Client: The target is thiamine biosynthesis protein ThiS from Pseudonocardiaceae: MTGKTLRVNGNDRDFAVRSTLAEVLGELGAAQRGVAVALDGEVVGRSRWAEIVPADGSRLDVLTAVQGG

The starting minibinder is: SALARAERLWRLVVEAKARSKGLPVPASLRTRARRRGGYVEVEPVYSESEESRDFWNAFYADEDDDYALPPNFRQVLQ

A model of the two together, with the target as the first chain:
């Protein structure tokens, strides 16, 4: 079964071809509150994460909340 | 650069949330980015203007939406 590669914050990572954005973020440990996601330059709201299946070669940018400072 | 890219991503997120709330983003909106170990931190530069204050108050009025994010973000560097 052929997987797919996403470029996550500049690093290539492999996933199952049918993985949704929600599943991808869960594997990255980034499914908690305080996370913003842009897929191929477009911000995707949390309510849409389960319905989107990122294509092979897609770019994923993940921003997380900062504590302290 | 990594700093500039992180500020651009921060702005895209803020604009997406503001758009979902029907909230115009001030032209004067500014950020500051800096490296912190393995990531870049981005934060807004707050101004004393009424426009800036009103924007941020409205922006953070809700807690339960698609974009429940604080103003400060980091992006893990590669």
């Amino acid at each position: 079964m052929t997987g797919k590669t996403l470029r996550v914050n500049g690093n290539d990572r492999d996933f199952a071809v049918r993985s949704t954005l929600a599943e991808v973020l869960g594997e990255l440990g980034a499914a908690q509150r305080g996370v913003a996601v842009a897929l191929d330059g477009e911000v995707v709201g949390r309510s849409r994460w389960a319905e989107i299946v990122p294509a092979d070669g897609s770019r994923l940018d993940v921003l997380t909340a900062v504590q302290g400072g | 650069s990594a700093l500039a890219r992180a500020e651009r991503l921060w702005r895209l997120v803020v604009e997406a949330k503001a758009r979902s709330k029907g909230l115009p983003v001030p032209a004067s909106l500014r950020t500051r980015a800096r490296r912190r170990g393995g990531y870049v931190e981005v934060e807004p530069v707050y101004s004393e203007s009424e426009e800036s204050r009103d924007f941020w108050n409205a922006f953070y009025a809700d807690e339960d939406d698609d974009y429940a994010l604080p103003p400060n973000f980091r992006q893990v560097l590669q």

Consultant: Every structure and binding outcome here comes from a computed prediction, not a measurement.

Client: The binder's loop residue Y67 rests against target V43 and G45. Does Y67W make this binder stickier?

Consultant: No, it is predicted to be less sticky. The variant has no reliable placement on the target, so I can only infer that the larger ring fits poorly.

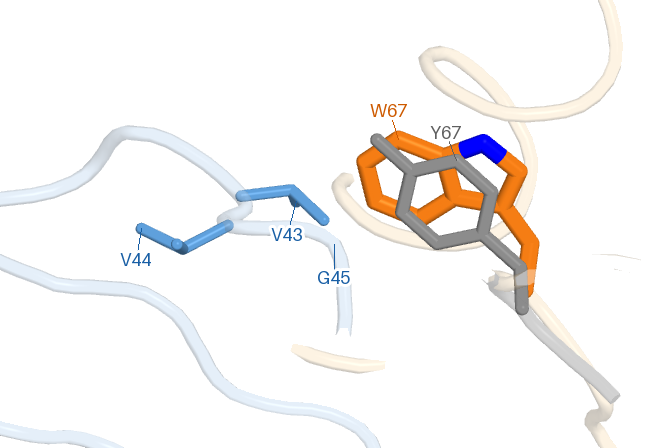
Y67W near target V43, V44 and G45, with the old side chain gray, the new one orange and target residues blue. Throughout, dashed lines are the polar contacts of just the one model drawn; a bond that most other predictions lack is treated as absent in the text.

Client: On a binder strand, F73 lies against target L63 and T64. Is F73Q a gain, a loss or neutral for binding?

Consultant: A predicted loss, with no trustworthy bound arrangement. A polar amide probably substitutes badly for an aromatic ring beside the target's leucine.

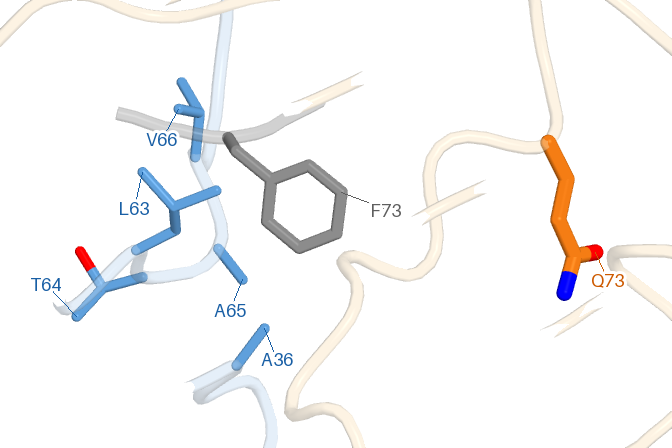
F73Q overlaid on the earlier pose, with target A36 and L63 through V66.

Client: Binder Q75 hydrogen-bonds to target N9 and D61 and leans on N9 and L63. What would you expect Q75K to do to binding strength?

Consultant: Probably weaken it. No dependable pose emerges, even though lysine might pair with target D61. A charge may be unwelcome so near the nonpolar L63.

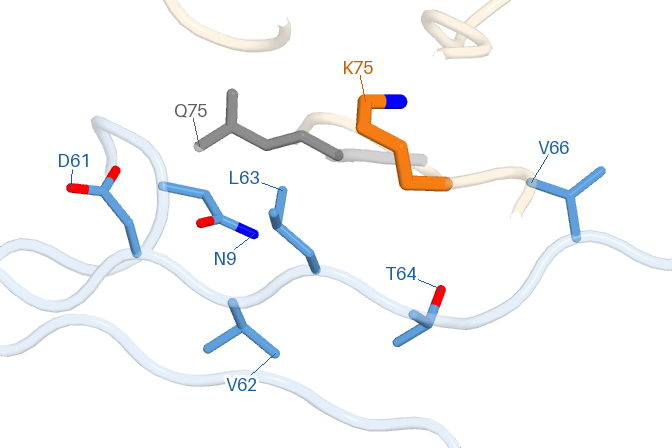
Q75K overlaid on the earlier pose, with target residues including N9, D61 and L63.

Client: Back to binder F73, against target L63 and T64. Does F73L make the binder stickier?

Consultant: No, less sticky in the prediction, and its placement is uncertain. Leucine is nonpolar too, which suggests that the ring's size or flatness matters.

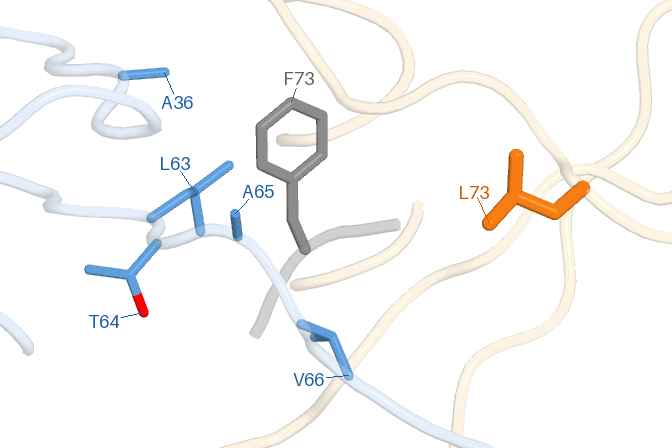
F73L overlaid on the earlier pose, with target A36 and L63 through V66.

Client: Binder Q75 touches target N9, D61 and L63. Label Q75L as gain, loss or neutral.

Consultant: A predicted gain, and this becomes the working design. L75 gives up the hydrogen bonds and nestles against target L63 and A65, a patch that seems to suit its nonpolar shape. The binder also shifts: its R5 forms a salt bridge with target D61, its P70 meets target Q67, and its N72 moves its backbone hydrogen bond from target V66 to G68. Binder E41 and N72 both leave V66.

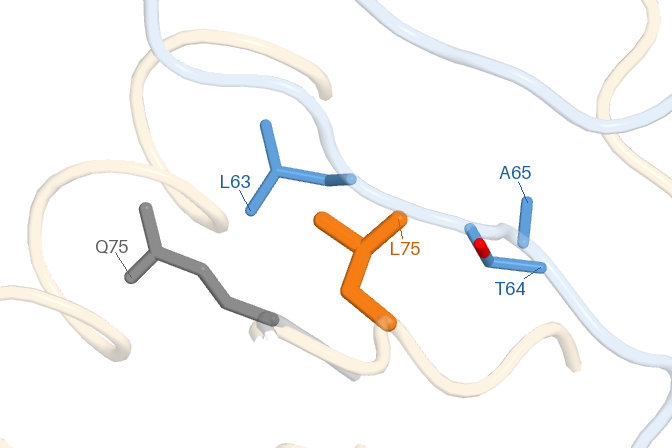
Q75L with target L63, T64 and A65, the old binder overlaid on the new pose.

Client: W10, in the binder's first helix, has no steady target contact. What should W10F do to binding, if anything?

Consultant: Probably weaken it. F10 only grazes target L63, and binder P70 loses target Q67. The tryptophan may support the binder's own fold.

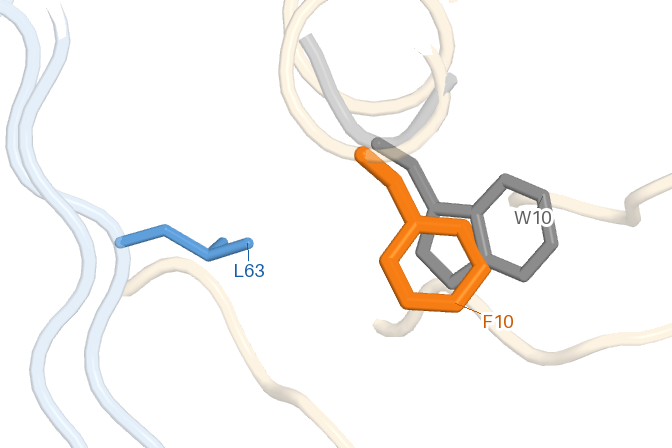
W10F with target L63.

Client: In the working design, loop residue L69 just brushes target A65. Does L69V make the binder stickier?

Consultant: No, less sticky as modelled. V69 has no lasting target contact. Its shorter reach may matter, though so faint a contact explains little.

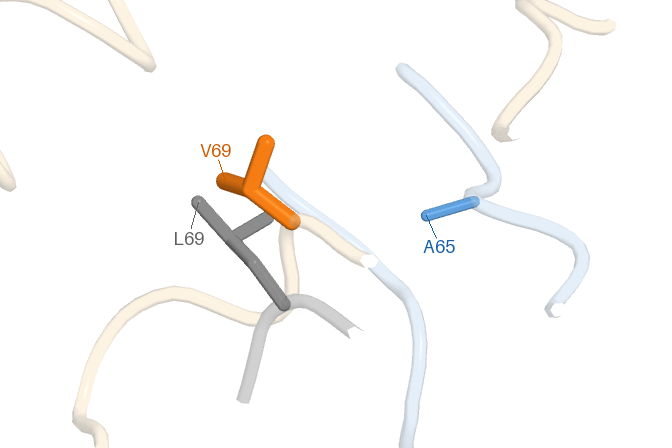
L69V with target A65.

Client: T31, on the binder's first strand, makes no consistent target contact. Is T31S a gain, a loss or neutral?

Consultant: A computed gain, so it joins Q75L in the working design. S31 makes no consistent contact either, so the interface does not explain this result.

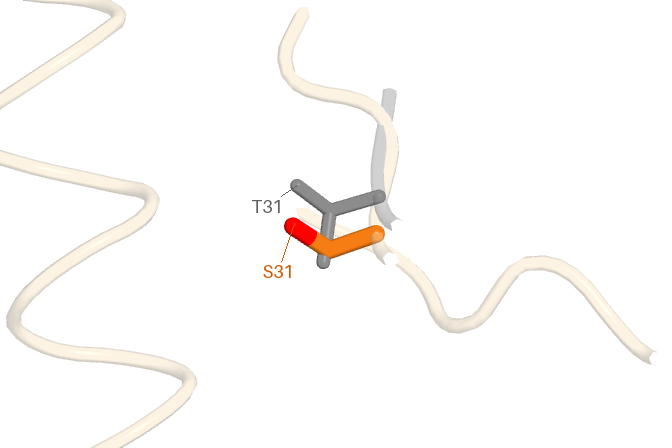
T31S, with no target residue near enough to draw.

Client: Binder V76 shares a backbone hydrogen bond with target T64. What do you expect from V76A?

Consultant: Probably much weaker binding. A76 only skims target N9 and V62. Valine's branched side chain favors an extended strand, so it may hold the backbone in position for pairing.

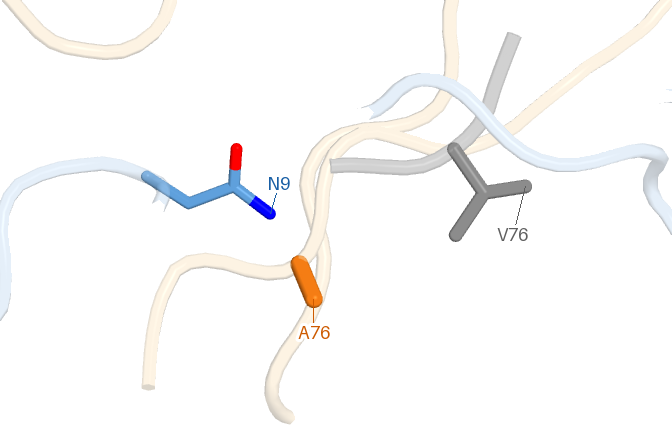
V76A with target N9, the old binder overlaid on the new pose.

Client: Binder R74 pairs its backbone with target V66 and lies along V66 and G68. Does R74E make the binder stickier?

Consultant: No, it is expected to be less sticky. E74 keeps the backbone bond and the G68 contact but stops packing against V66. A shorter, negatively charged side chain probably covers that valine poorly.

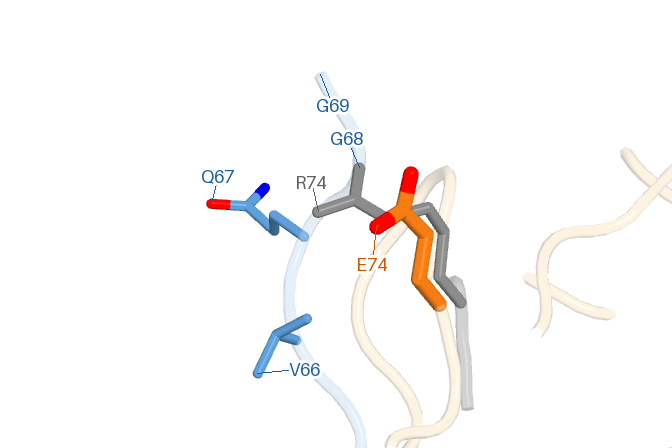
R74E with target V66 through G69.

Client: Binder L77 sits against target L63. How would you label L77D: gain, loss or neutral?

Consultant: A large predicted loss. D77 has no stable contact, and the binder moves. Its N72 backbone bond returns from target G68 to V66, while its R74 loses the V66 backbone bond and the G68 contact. Binder E41 and F73 now meet target V66 and L63, respectively. Putting a charge beside L63 likely removes a nonpolar anchor for the strand.

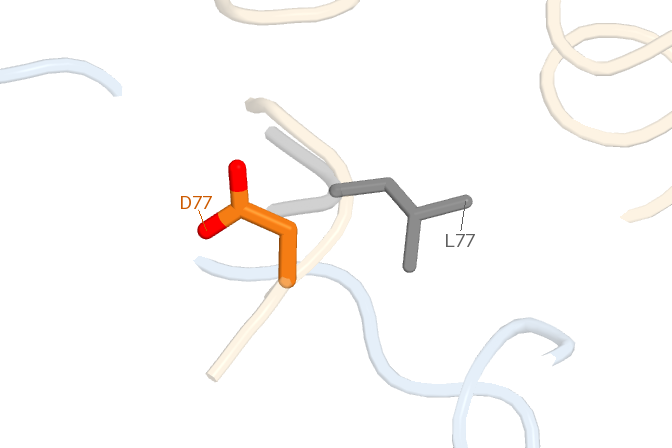
L77D, the old binder overlaid on the new pose, with no target residue near enough to draw.

Client: V13, in the binder's first helix, presses on target A36. What is V13K likely to do to binding?

Consultant: Probably weaken it greatly. No convincing pose remains. A long, charged lysine presumably cannot fit where valine meets that small nonpolar residue.

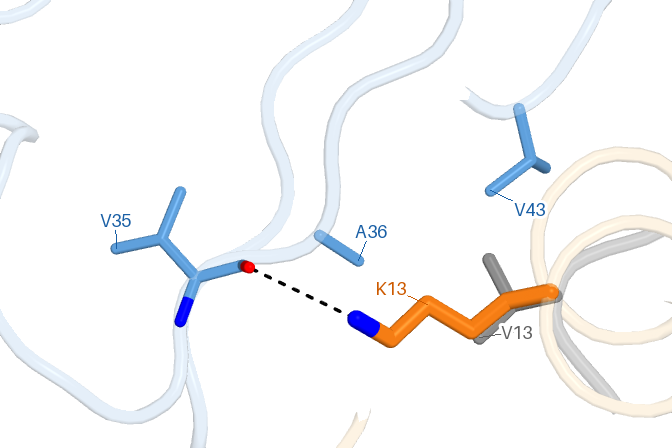
V13K with target V35, A36 and V43.

Client: This round returns to binder R74, along target V66 and G68. Does R74M make the binder stickier?

Consultant: No, about equally sticky by prediction, so R74 stays. M74 preserves the backbone bond and both packing contacts, suggesting that arginine's long nonpolar stem matters more than its positive charge.

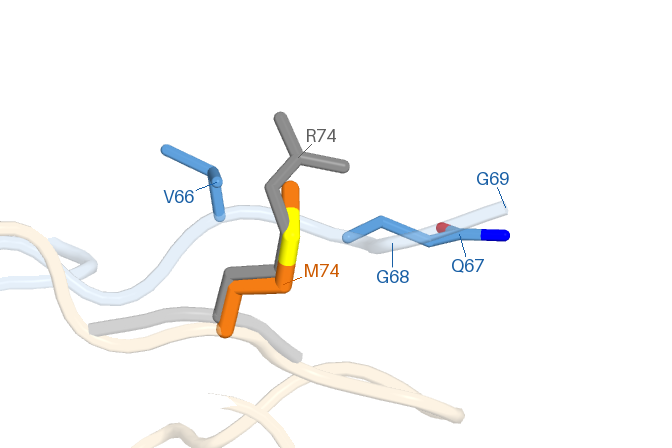
R74M with target V66 through G69.

Client: Binder L75 contacts target L63 and A65. Is L75V a gain, a loss or neutral?

Consultant: A large computed loss. V75 still meets L63 but misses A65, apparently being too short to span both.

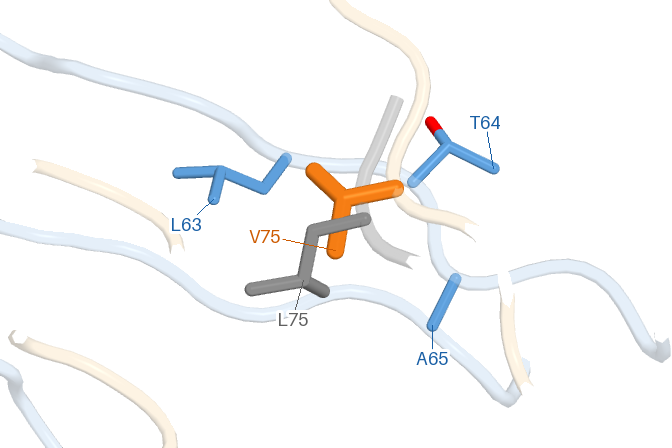
L75V with target L63, T64 and A65.

Client: The binder's loop residue E63 has a backbone hydrogen bond to target R33. What would E63D do to binding?

Consultant: Probably nothing, and E63 stays. D63 has no steady target contact, so that bond appears dispensable.

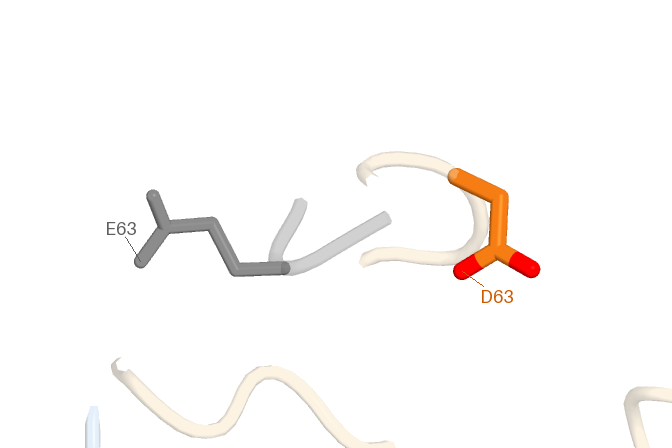
E63D, the old binder overlaid on the new pose, with no target residue near enough to draw.

Client: Binder F73 now only lightly touches target A65 through G68. Does F73M make the binder stickier?

Consultant: No, it is predicted to be far less sticky. M73 grazes target L63, T64 and V66. Binder E41 regains V66, but target G68 loses both its backbone bond with binder N72 and its contact with binder R74. The rigid ring may help position this stretch despite touching the target so little.

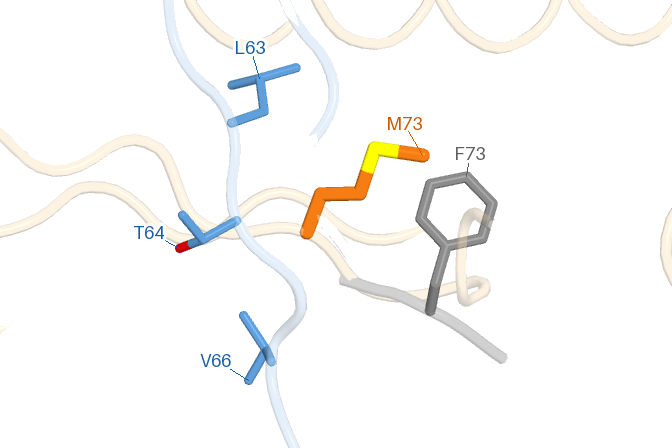
F73M with target L63, T64 and V66, the old binder overlaid on the new pose.

Client: The binder's loop residue P70 rests on target Q67. Label P70W as gain, loss or neutral.

Consultant: A modelled loss. W70 lies against target G34 and A65 instead. Those contacts may not make up for losing proline's restraint on the loop.

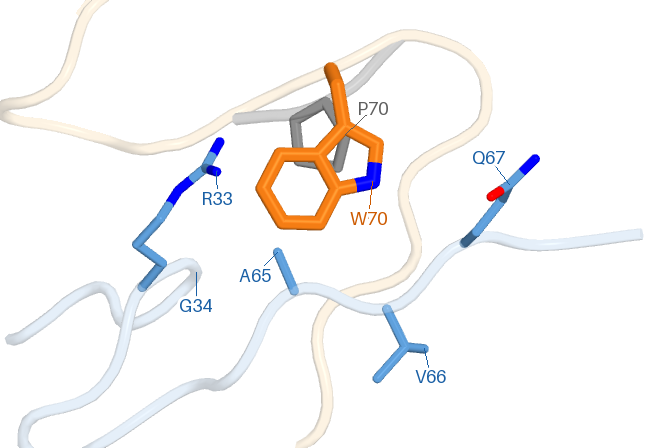
P70W with target R33, G34 and A65 through Q67.

Client: Binder L75 spans target L63 and A65. What would you expect the replacement L75M to do?

Consultant: Probably weaken binding a great deal. M75 reaches both residues, though binder R74 stops packing against target V66. That hardly explains so large a drop, but leucine's branched shape may seat the strand better than flexible methionine.

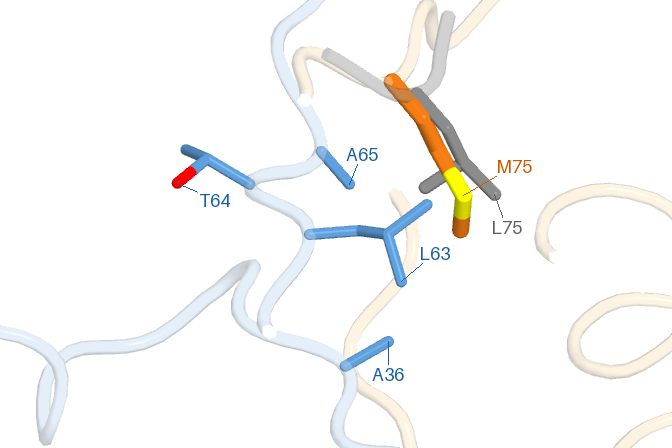
L75M with target A36 and L63 through A65.

Client: Which design comes out best overall?

Consultant: The one carrying Q75L and T31S. It is predicted to bind far better than the start, with moderate confidence in its interface: SALARAERLWRLVVEAKARSKGLPVPASLRSRARRRGGYVEVEPVYSESEESRDFWNAFYADEDDDYALPPNFRLVLQ

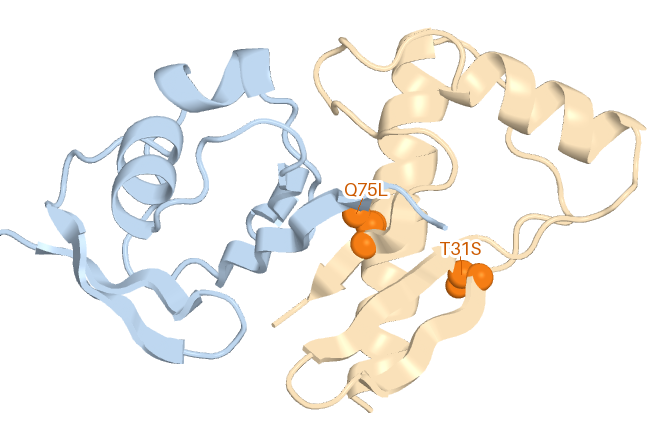
The final complex, target pale blue and binder pale orange, with the changed side chains S31 and L75 as orange spheres.

Client: What does this target want from a binder?

Consultant: The predictions favor backbone pairing of binder N72, R74 and V76 with target G68, V66 and T64, supported by well-fitted nonpolar side chains. On the binder, that means leucine at 75 across target L63 and A65, leucine at 77, valine at 76, phenylalanine at 73, and a long side chain such as arginine or methionine at 74.

Around that strand, they favor binder V13 on target A36 and binder Y67 on target V43 and G45, along with the binder's W10, S31, L69 and P70. The modelled interface also includes binder L9 and A16, salt bridges from binder R5 and D64 to target D61 and R33, and hydrogen bonds from binder D66 to target R46 and S47, though no round replaces those residues.

They disfavor lysine at binder positions 13 and 75, acidic side chains at 74 and 77, and tryptophan at 67 and 70. Being nonpolar is not enough at 73, 75 or 76, where even modest changes of size or shape weaken predicted binding.